# Designing a minibinder against a DUF2087 domain

The surface this binder covers is a patch of loops, strands and a helix on a DUF2087 domain-containing protein from a Gammaproteobacteria bacterium. It mixes charged and hydrophobic side chains. All structures and binding outcomes here are computed, not measured in a laboratory.

Target sequence: MDRTATEGILRRLLKGGRMRRLPRSRKDTEVFLAIAALSFHPRGILAEADINEHLTEWLEPFASIDHVTLRRCLVDHGMLLRDAAGNNYRANQAVISKAIEPDVRSLLPGDILDALERERAERKRATGQAERDVS

Starting binder, 64 residues: MTREEAIEKVKKYLEENGLEDIKESFEAHIEKGGTLTIEQAKLLFSNADDELPEEIWKEFVENQ

Here is the predicted structure of the unmutated complex.
């Protein structure tokens, strides 16, 4: 999925404000998880604590999603690889690259949320102006 | 062989075989000053479609 189409999905997911849960549709979930996993690459081998810290920080600007739930979904969908003991993780770039293009990395969900909030405020201002002009 | 020679051998193989995502992950790990256990090498040097031959990464693990 190219950057423009991916941005369109993120705008739809963030239309109602901060995300409180993972997407409902399978396609939106796979794209969202791929974006999250792309944020780790190419950091090499990471401990679970490093994964938890990164996901907590990555989610903070735009979502109130449990980072443990997100981590488990990333593993379940193959976006993160984990060893049998659960001690070591890495991003699975082969799977990520099948879902999204590399230039998606420049899409920051927090910036998209901020843009949507500005657009909503501008629309309210324009509507308020139109109501005053009619009345 | 030295650690530096082992690193370059792995990098060269990854580069010549077009395994850029694995190469980037390996380089990022080495830049942290990291070494690899056998379990970490298995995780790092494989993906859904490609993997580094066991003989190549086992040689690296033995010479780091």
């Amino acid at each position: 999925m190219d950057r423009t189409a991916t941005e369109g999905i993120l705008r739809r997911l963030l239309k109602g404000g901060r995300m409180r849960r993972l997407p409902r549709s399978r396609k939106d979930t796979e794209v969202f998880l791929a974006i999250a996993a792309l944020s780790f690459h190419p950091r090499g081998i990471l401990a679970e604590a490093d994964i938890n810290e990164h996901l907590t920080e990555w989610l903070e600007p735009f979502a109130s999603i449990d980072h443990v739930t997100l981590r488990r979904c990333l593993v379940d969908h193959g976006m993160l690889l984990r060893d049998a003991a659960g001690n070591n993780y890495r991003a699975n770039q082969a799977v990520i690259s099948k879902a999204i293009e590399p230039d998606v990395r420049s899409l920051l969900p927090g910036d998209i949320l901020d843009a949507l909030e500005r657009e909503r405020a501008e629309r309210k201002r324009a509507t308020g102006q139109a109501e005053r002009d009619v009345s | 062989m030295t650690r530096e020679e082992a690193i370059e051998k792995v990098k060269k193989y990854l580069e010549e075989n077009g395994l850029e995502d694995i190469k980037e992950s390996f380089e990022a790990h080495i830049e942290k000053g990291g070494t690899l256990t056998i379990e970490q090498a298995k995780l790092l040097f494989s993906n859904a479609d490609d993997e580094l031959p066991e003989e190549i990464w086992k040689e690296f693990v033995e010479n780091q």

Each step changes the incumbent, the best binder so far. Residues belong to the binder unless marked as the target's.

## Step 1: D21E/E24D/A28Q

In helix 2, Asp21 rests against target Gln93, Glu24 hydrogen-bonds to target His41, and Ala28 meets target Pro42 and Arg43. What follows from resizing all three?

Predicted binding is weaker, and the starting design stays. No reliable binding arrangement emerges, so contacts cannot explain the loss.

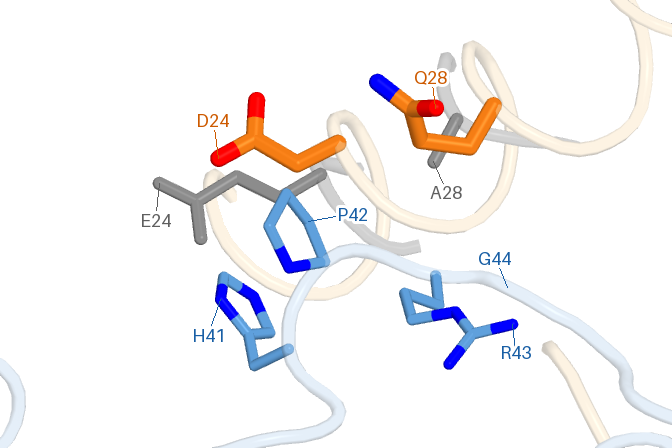
A28Q and E24D, with old side chains gray, new ones orange, and target His41, Pro42, Arg43 and Gly44 blue. Dashes in these pictures mark polar contacts in a single prediction; the text goes by what most predictions agree on, which may be fewer bonds.

## Step 2: D21H/E24R/A28E

What if the same positions, facing target Gln93 and His41 to Arg43, change charge instead?

This variant is also predicted to bind more weakly and is dropped. Its placement is uncertain, and no single change can be blamed.

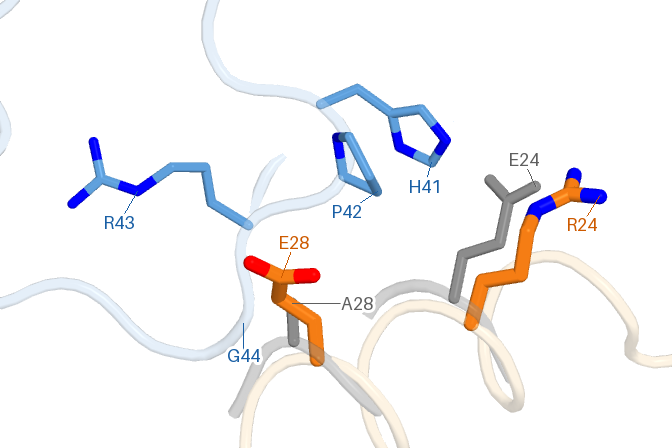
A28E and E24R beside target His41 to Gly44.

## Step 3: S25D/F60Y

Ser25 in helix 2 grazes target His41, Pro42 and Gly44, while Phe60 in helix 4 has no lasting target contact. How do an acid and a tyrosine fare?

Predicted binding is essentially unchanged, so the incumbent stays. Asp25 forms salt bridges with target Arg43 and Arg90, but Glu24 loses target His41 and His29 loses target Ile45, perhaps offsetting the gain.

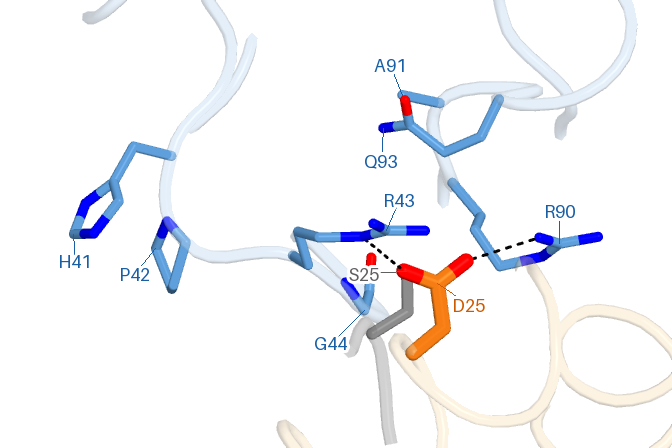
S25D among target Arg43, Gly44 and Arg90.

## Step 4: K32R/Q40F

Lys32 in helix 2 hydrogen-bonds to the target backbone at Arg43 and Ile45. Gln40 in helix 3 touches target Ile45 and hydrogen-bonds to target Asn88. What do bulkier replacements do?

Predicted binding is much weaker, with no dependable pose, and both are discarded. Phenylalanine cannot make glutamine's side-chain hydrogen bond, which may contribute.

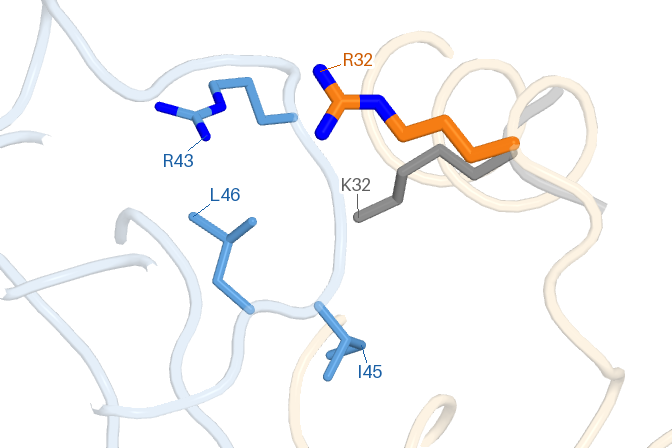
K32R overlaid on the earlier pose, near target Arg43, Ile45 and Leu46.

## Step 5: I22V/S25D

Ile22 in helix 2 makes no consistent target contact, and Ser25 skims the target around Gly44. What happens when S25D is paired with a smaller residue at 22?

The pair is predicted to bind more tightly and becomes the incumbent. Asp25 bridges target Arg43 and Arg90 and hydrogen-bonds to the target's Gly44 backbone, while Glu24 pairs with target Arg43. Acids suit these positive side chains, but step 3 has the same bridges without a gain, so the accompanying change seems to matter. Val22 only brushes target Arg90.

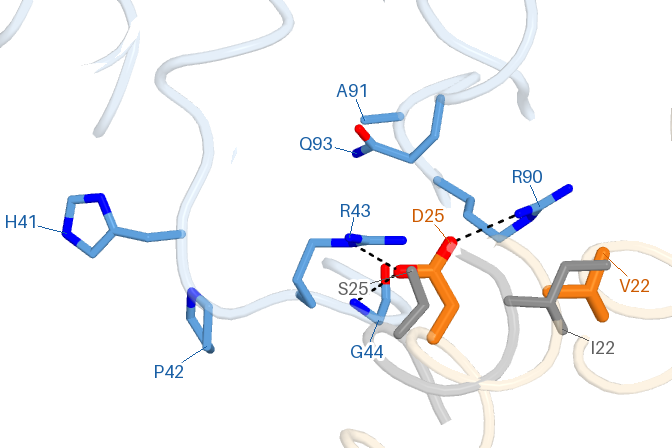
S25D and I22V near target Arg43, Gly44 and Arg90.

## Step 6: D21G/E39F/L43V

Asp21 contacts target Arg43 and Gln93. In helix 3, Glu39 lies near the like-charged target Asp83, and Leu43 nestles among target Ile45, Leu81 and Tyr89. How does replacing all three turn out?

Predicted binding is far weaker, and the incumbent stands. The pose is unresolved, but glycine may loosen the helix and valine may underfill leucine's site.

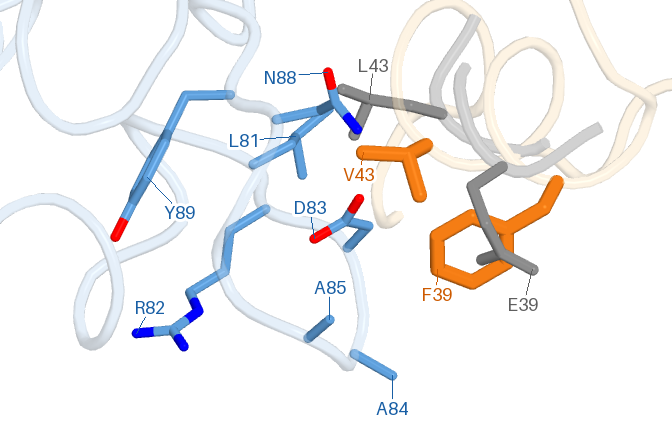
L43V and E39F overlaid on the earlier pose, near target Leu81, Asp83 and Tyr89.

## Step 7: E24Q/L36Q/D49N

Glu24 pairs with target Arg43. In the loops, Leu36 lightly touches target Ile45, and Asp49 target Asn92 and Val95. What do three neutral amides bring?

The variant is predicted to bind much more weakly and is set aside. With no trustworthy pose, losing Glu24's salt bridge is only a plausible cause.

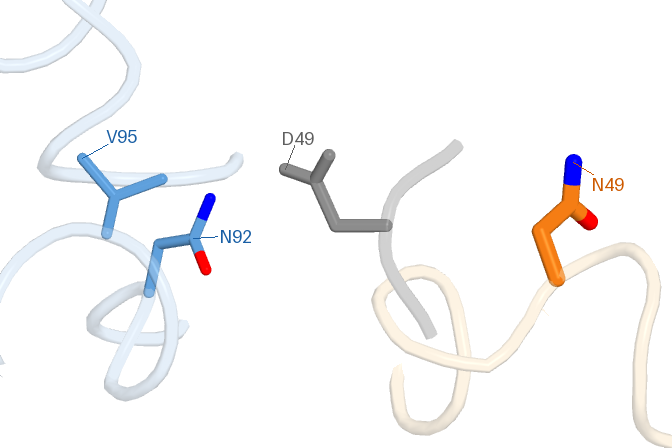
D49N overlaid on the earlier pose, beside target Asn92 and Val95.

## Step 8: H29P/E39H/L44E

His29 in helix 2 and Leu44 in helix 3 both graze target Ile45, while Glu39 neighbors target Asp83. How does this trio compare?

The incumbent stays, since predicted binding is far weaker and the placement unclear. Proline may disrupt helix 2, and glutamate may suit the hydrophobic target Ile45 poorly.

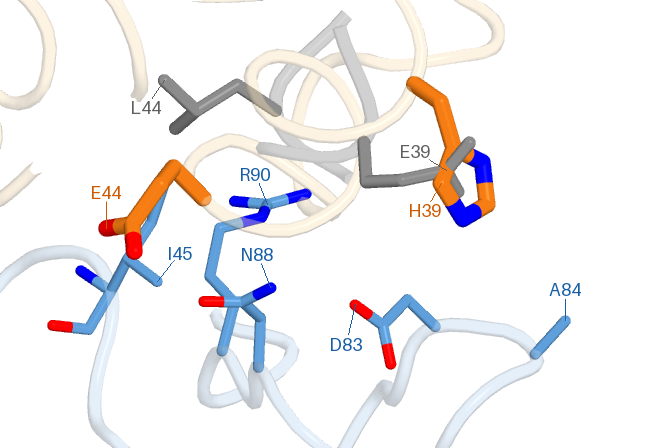
L44E and E39H overlaid on the earlier pose, near target Ile45, Asp83 and Arg90.

## Step 9: V22A/Q40D

Val22 brushes target Arg90, and Gln40 contacts target Ile45 and Asn88. What does shortening both do?

It makes predicted binding much weaker, and neither change is kept. The pose is unreliable, though aspartate may be too short to preserve glutamine's contacts.

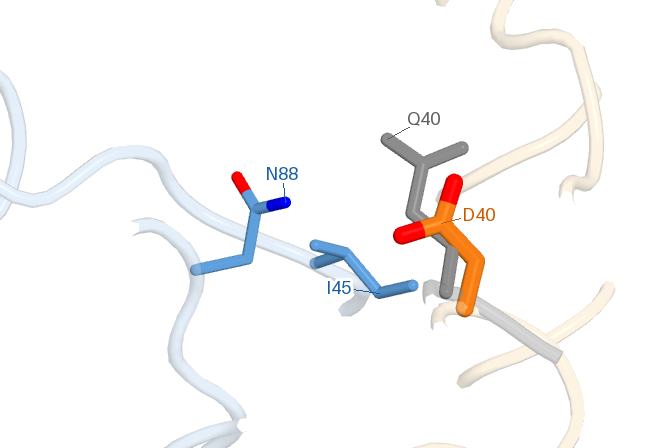
Q40D beside target Ile45 and Asn88.

## Step 10: N47H

Asn47, in the loop after helix 3, makes only glancing contact with target Leu81 and Arg90. What does histidine do here?

Predicted binding is much stronger, giving a new incumbent. His47 merely grazes target Ala94, but target Arg90 gains a salt bridge from Asp21 and hydrogen bonds with the Leu44 and Ser46 backbones. The benefit is probably indirect, through how the loop settles.

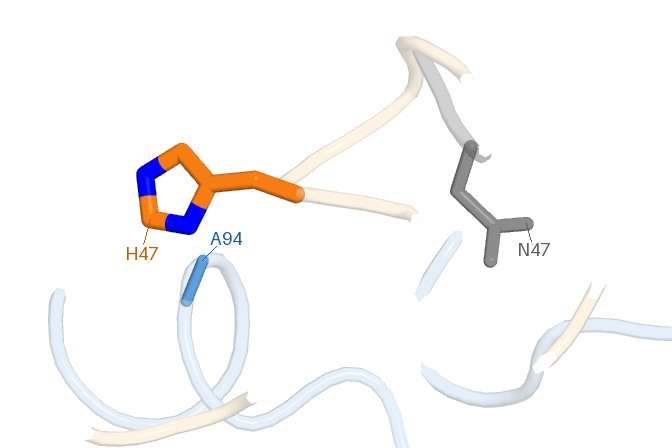
N47H near target Ala94, with the old binder overlaid on the new pose.

## Step 11: L52I

Loop residue Leu52 has no persistent target contact. What comes of moving its side-chain branch?

The variant is predicted to bind far more weakly and is dropped. Ile52 also stays off the target, yet Asp21 and Leu44 lose their bonds to target Arg90, and Ala48 its backbone bond to target Asn92. Branching nearer the backbone may reshape this version of the loop.

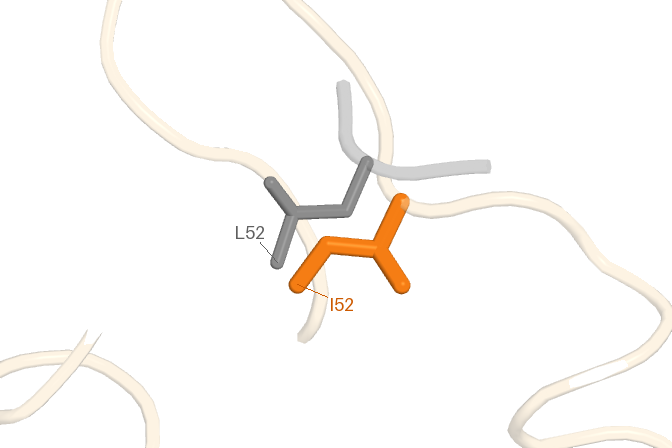
L52I, with no target residue close enough to draw.

## Step 12: D25N/L43F

Asp25 bridges target Arg43 and Arg90, while Leu43 lies against target Ile45 and the strands. How do an amide and an aromatic ring fare?

Predicted binding is weaker, so the incumbent holds. Phe43 retains leucine's contacts and adds target Asp83. Asn25 hydrogen-bonds to the target backbone, but the salt bridges from positions 21, 24 and 25 disappear, suggesting that the lost charge matters.

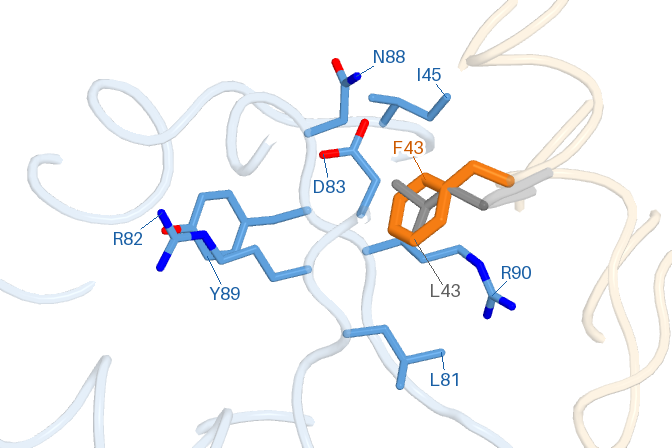
L43F among target Ile45, Leu81, Asp83 and Tyr89.

## Step 13: A48P/D50I/E59D

The backbone of loop residue Ala48 hydrogen-bonds to target Asn92. Asp50 in the loop and Glu59 in helix 4 lack stable target contacts. What results from changing them together?

Predicted binding is much weaker, and the set is rejected. Pro48 meets target Ala94 and Val95, and Asp49 pairs with target Lys98. However, Asp21 and Leu44 lose their bonds to target Arg90, possibly outweighing those gains.

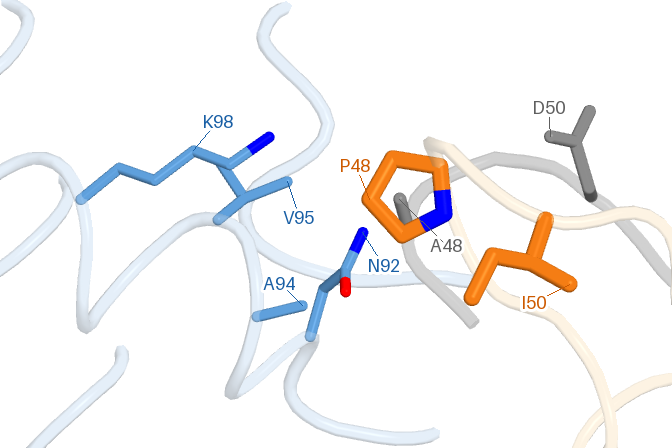
A48P and D50I near target Asn92, Ala94, Val95 and Lys98.

## Step 14: A48P/L52I/F60Y

Ala48 bonds to target Asn92, while Leu52 and Phe60 sit off the interface. How do these three previously tried changes behave together?

The combination is predicted to bind more tightly and becomes the incumbent. Pro48 lays its nonpolar ring against target Ala94 and Val95, while Ile52 and Tyr60 make no lasting target contact. His29 regains target Ile45, Glu39 reaches target Ala84, and Gln40 trades target Ile45 and Asn88 for Asp83.

Asp21 again loses its salt bridge, but Leu44 keeps its backbone bond to target Arg90, unlike in steps 11 and 13. That may explain the difference, though no single change can take the credit.

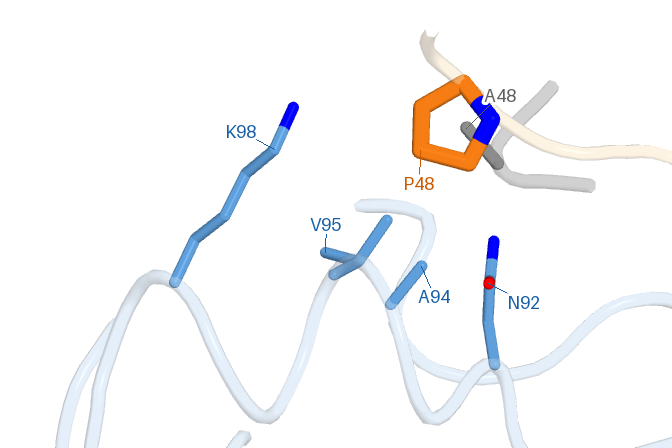
A48P beside target Asn92, Ala94, Val95 and Lys98.

## Step 15: Q40E/P48A

Gln40 hydrogen-bonds to target Asp83, and Pro48 covers target Ala94 and Val95. What happens with an acid at 40 and alanine restored at 48?

Predicted binding is far weaker, and the incumbent remains. The pose shifts, leaving both new residues with only faint contacts. Repulsion from target Asp83 and the loss of proline's packing could each contribute.

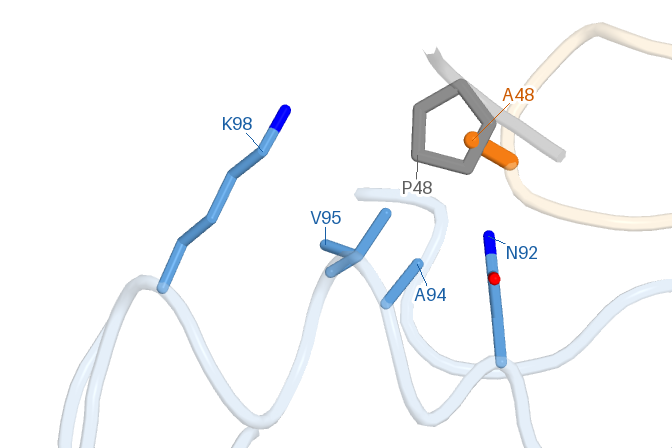
P48A beside target Asn92, Ala94, Val95 and Lys98.

## Step 16: Q40R/L44Q

Gln40 contacts target Asp83, and Leu44 now sits against target Ile45, Arg82, Asp83, Asn88 and Tyr89. What do a positive charge and a polar amide bring?

The variant is predicted to bind much more weakly and is discarded. No credible pose emerges, but losing leucine's hydrophobic packing may outweigh any attraction to target Asp83.

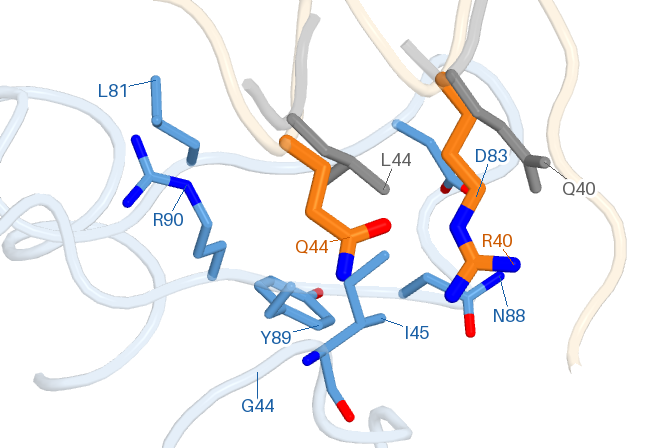
L44Q and Q40R overlaid on the earlier pose, near target Ile45, Asp83 and Tyr89.

## The resulting design

The best design comes from step 14 and carries I22V/S25D/N47H/A48P/L52I/F60Y. Its predicted binding is much stronger than the starting design's, and its interface is modelled with confidence.

Final sequence: MTREEAIEKVKKYLEENGLEDVKEDFEAHIEKGGTLTIEQAKLLFSHPDDEIPEEIWKEYVENQ

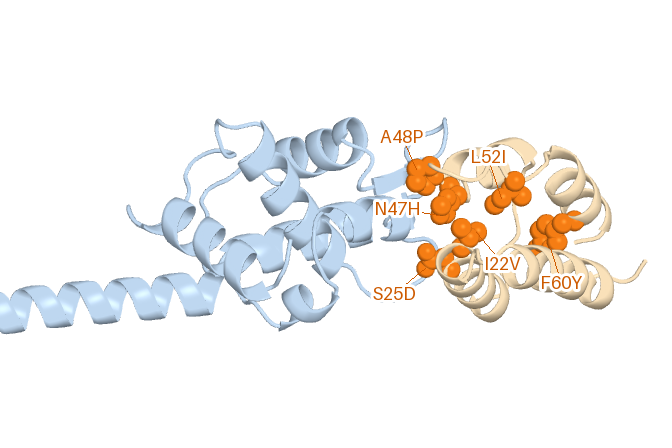
The final complex, with the target pale blue, the binder pale orange, and side chains that differ from the start as orange spheres.

## What this target wants

The predictions favor an acidic face on helix 2, with Glu24 and Asp25 engaging target Arg43 and Asp25 also reaching target Arg90. On helix 3, they favor neutral Gln40 beside target Asp83 and leucines at 43 and 44, the latter against target Ile45 and Tyr89. The Leu44 and Ser46 backbones hold target Arg90. In the following loop, His47 is the only change shown to help alone, Pro48 covers target Ala94 and Val95, and Asp49 pairs with target Lys98.

The predictions disfavor variants that neutralize the helix 2 acids, put proline in that helix, replace Gln40, shrink Leu43 or make Leu44 polar, although each is tested only alongside other changes. Positions off the interface also need care: L52I greatly weakens predicted binding alone, yet belongs to the most favored combination.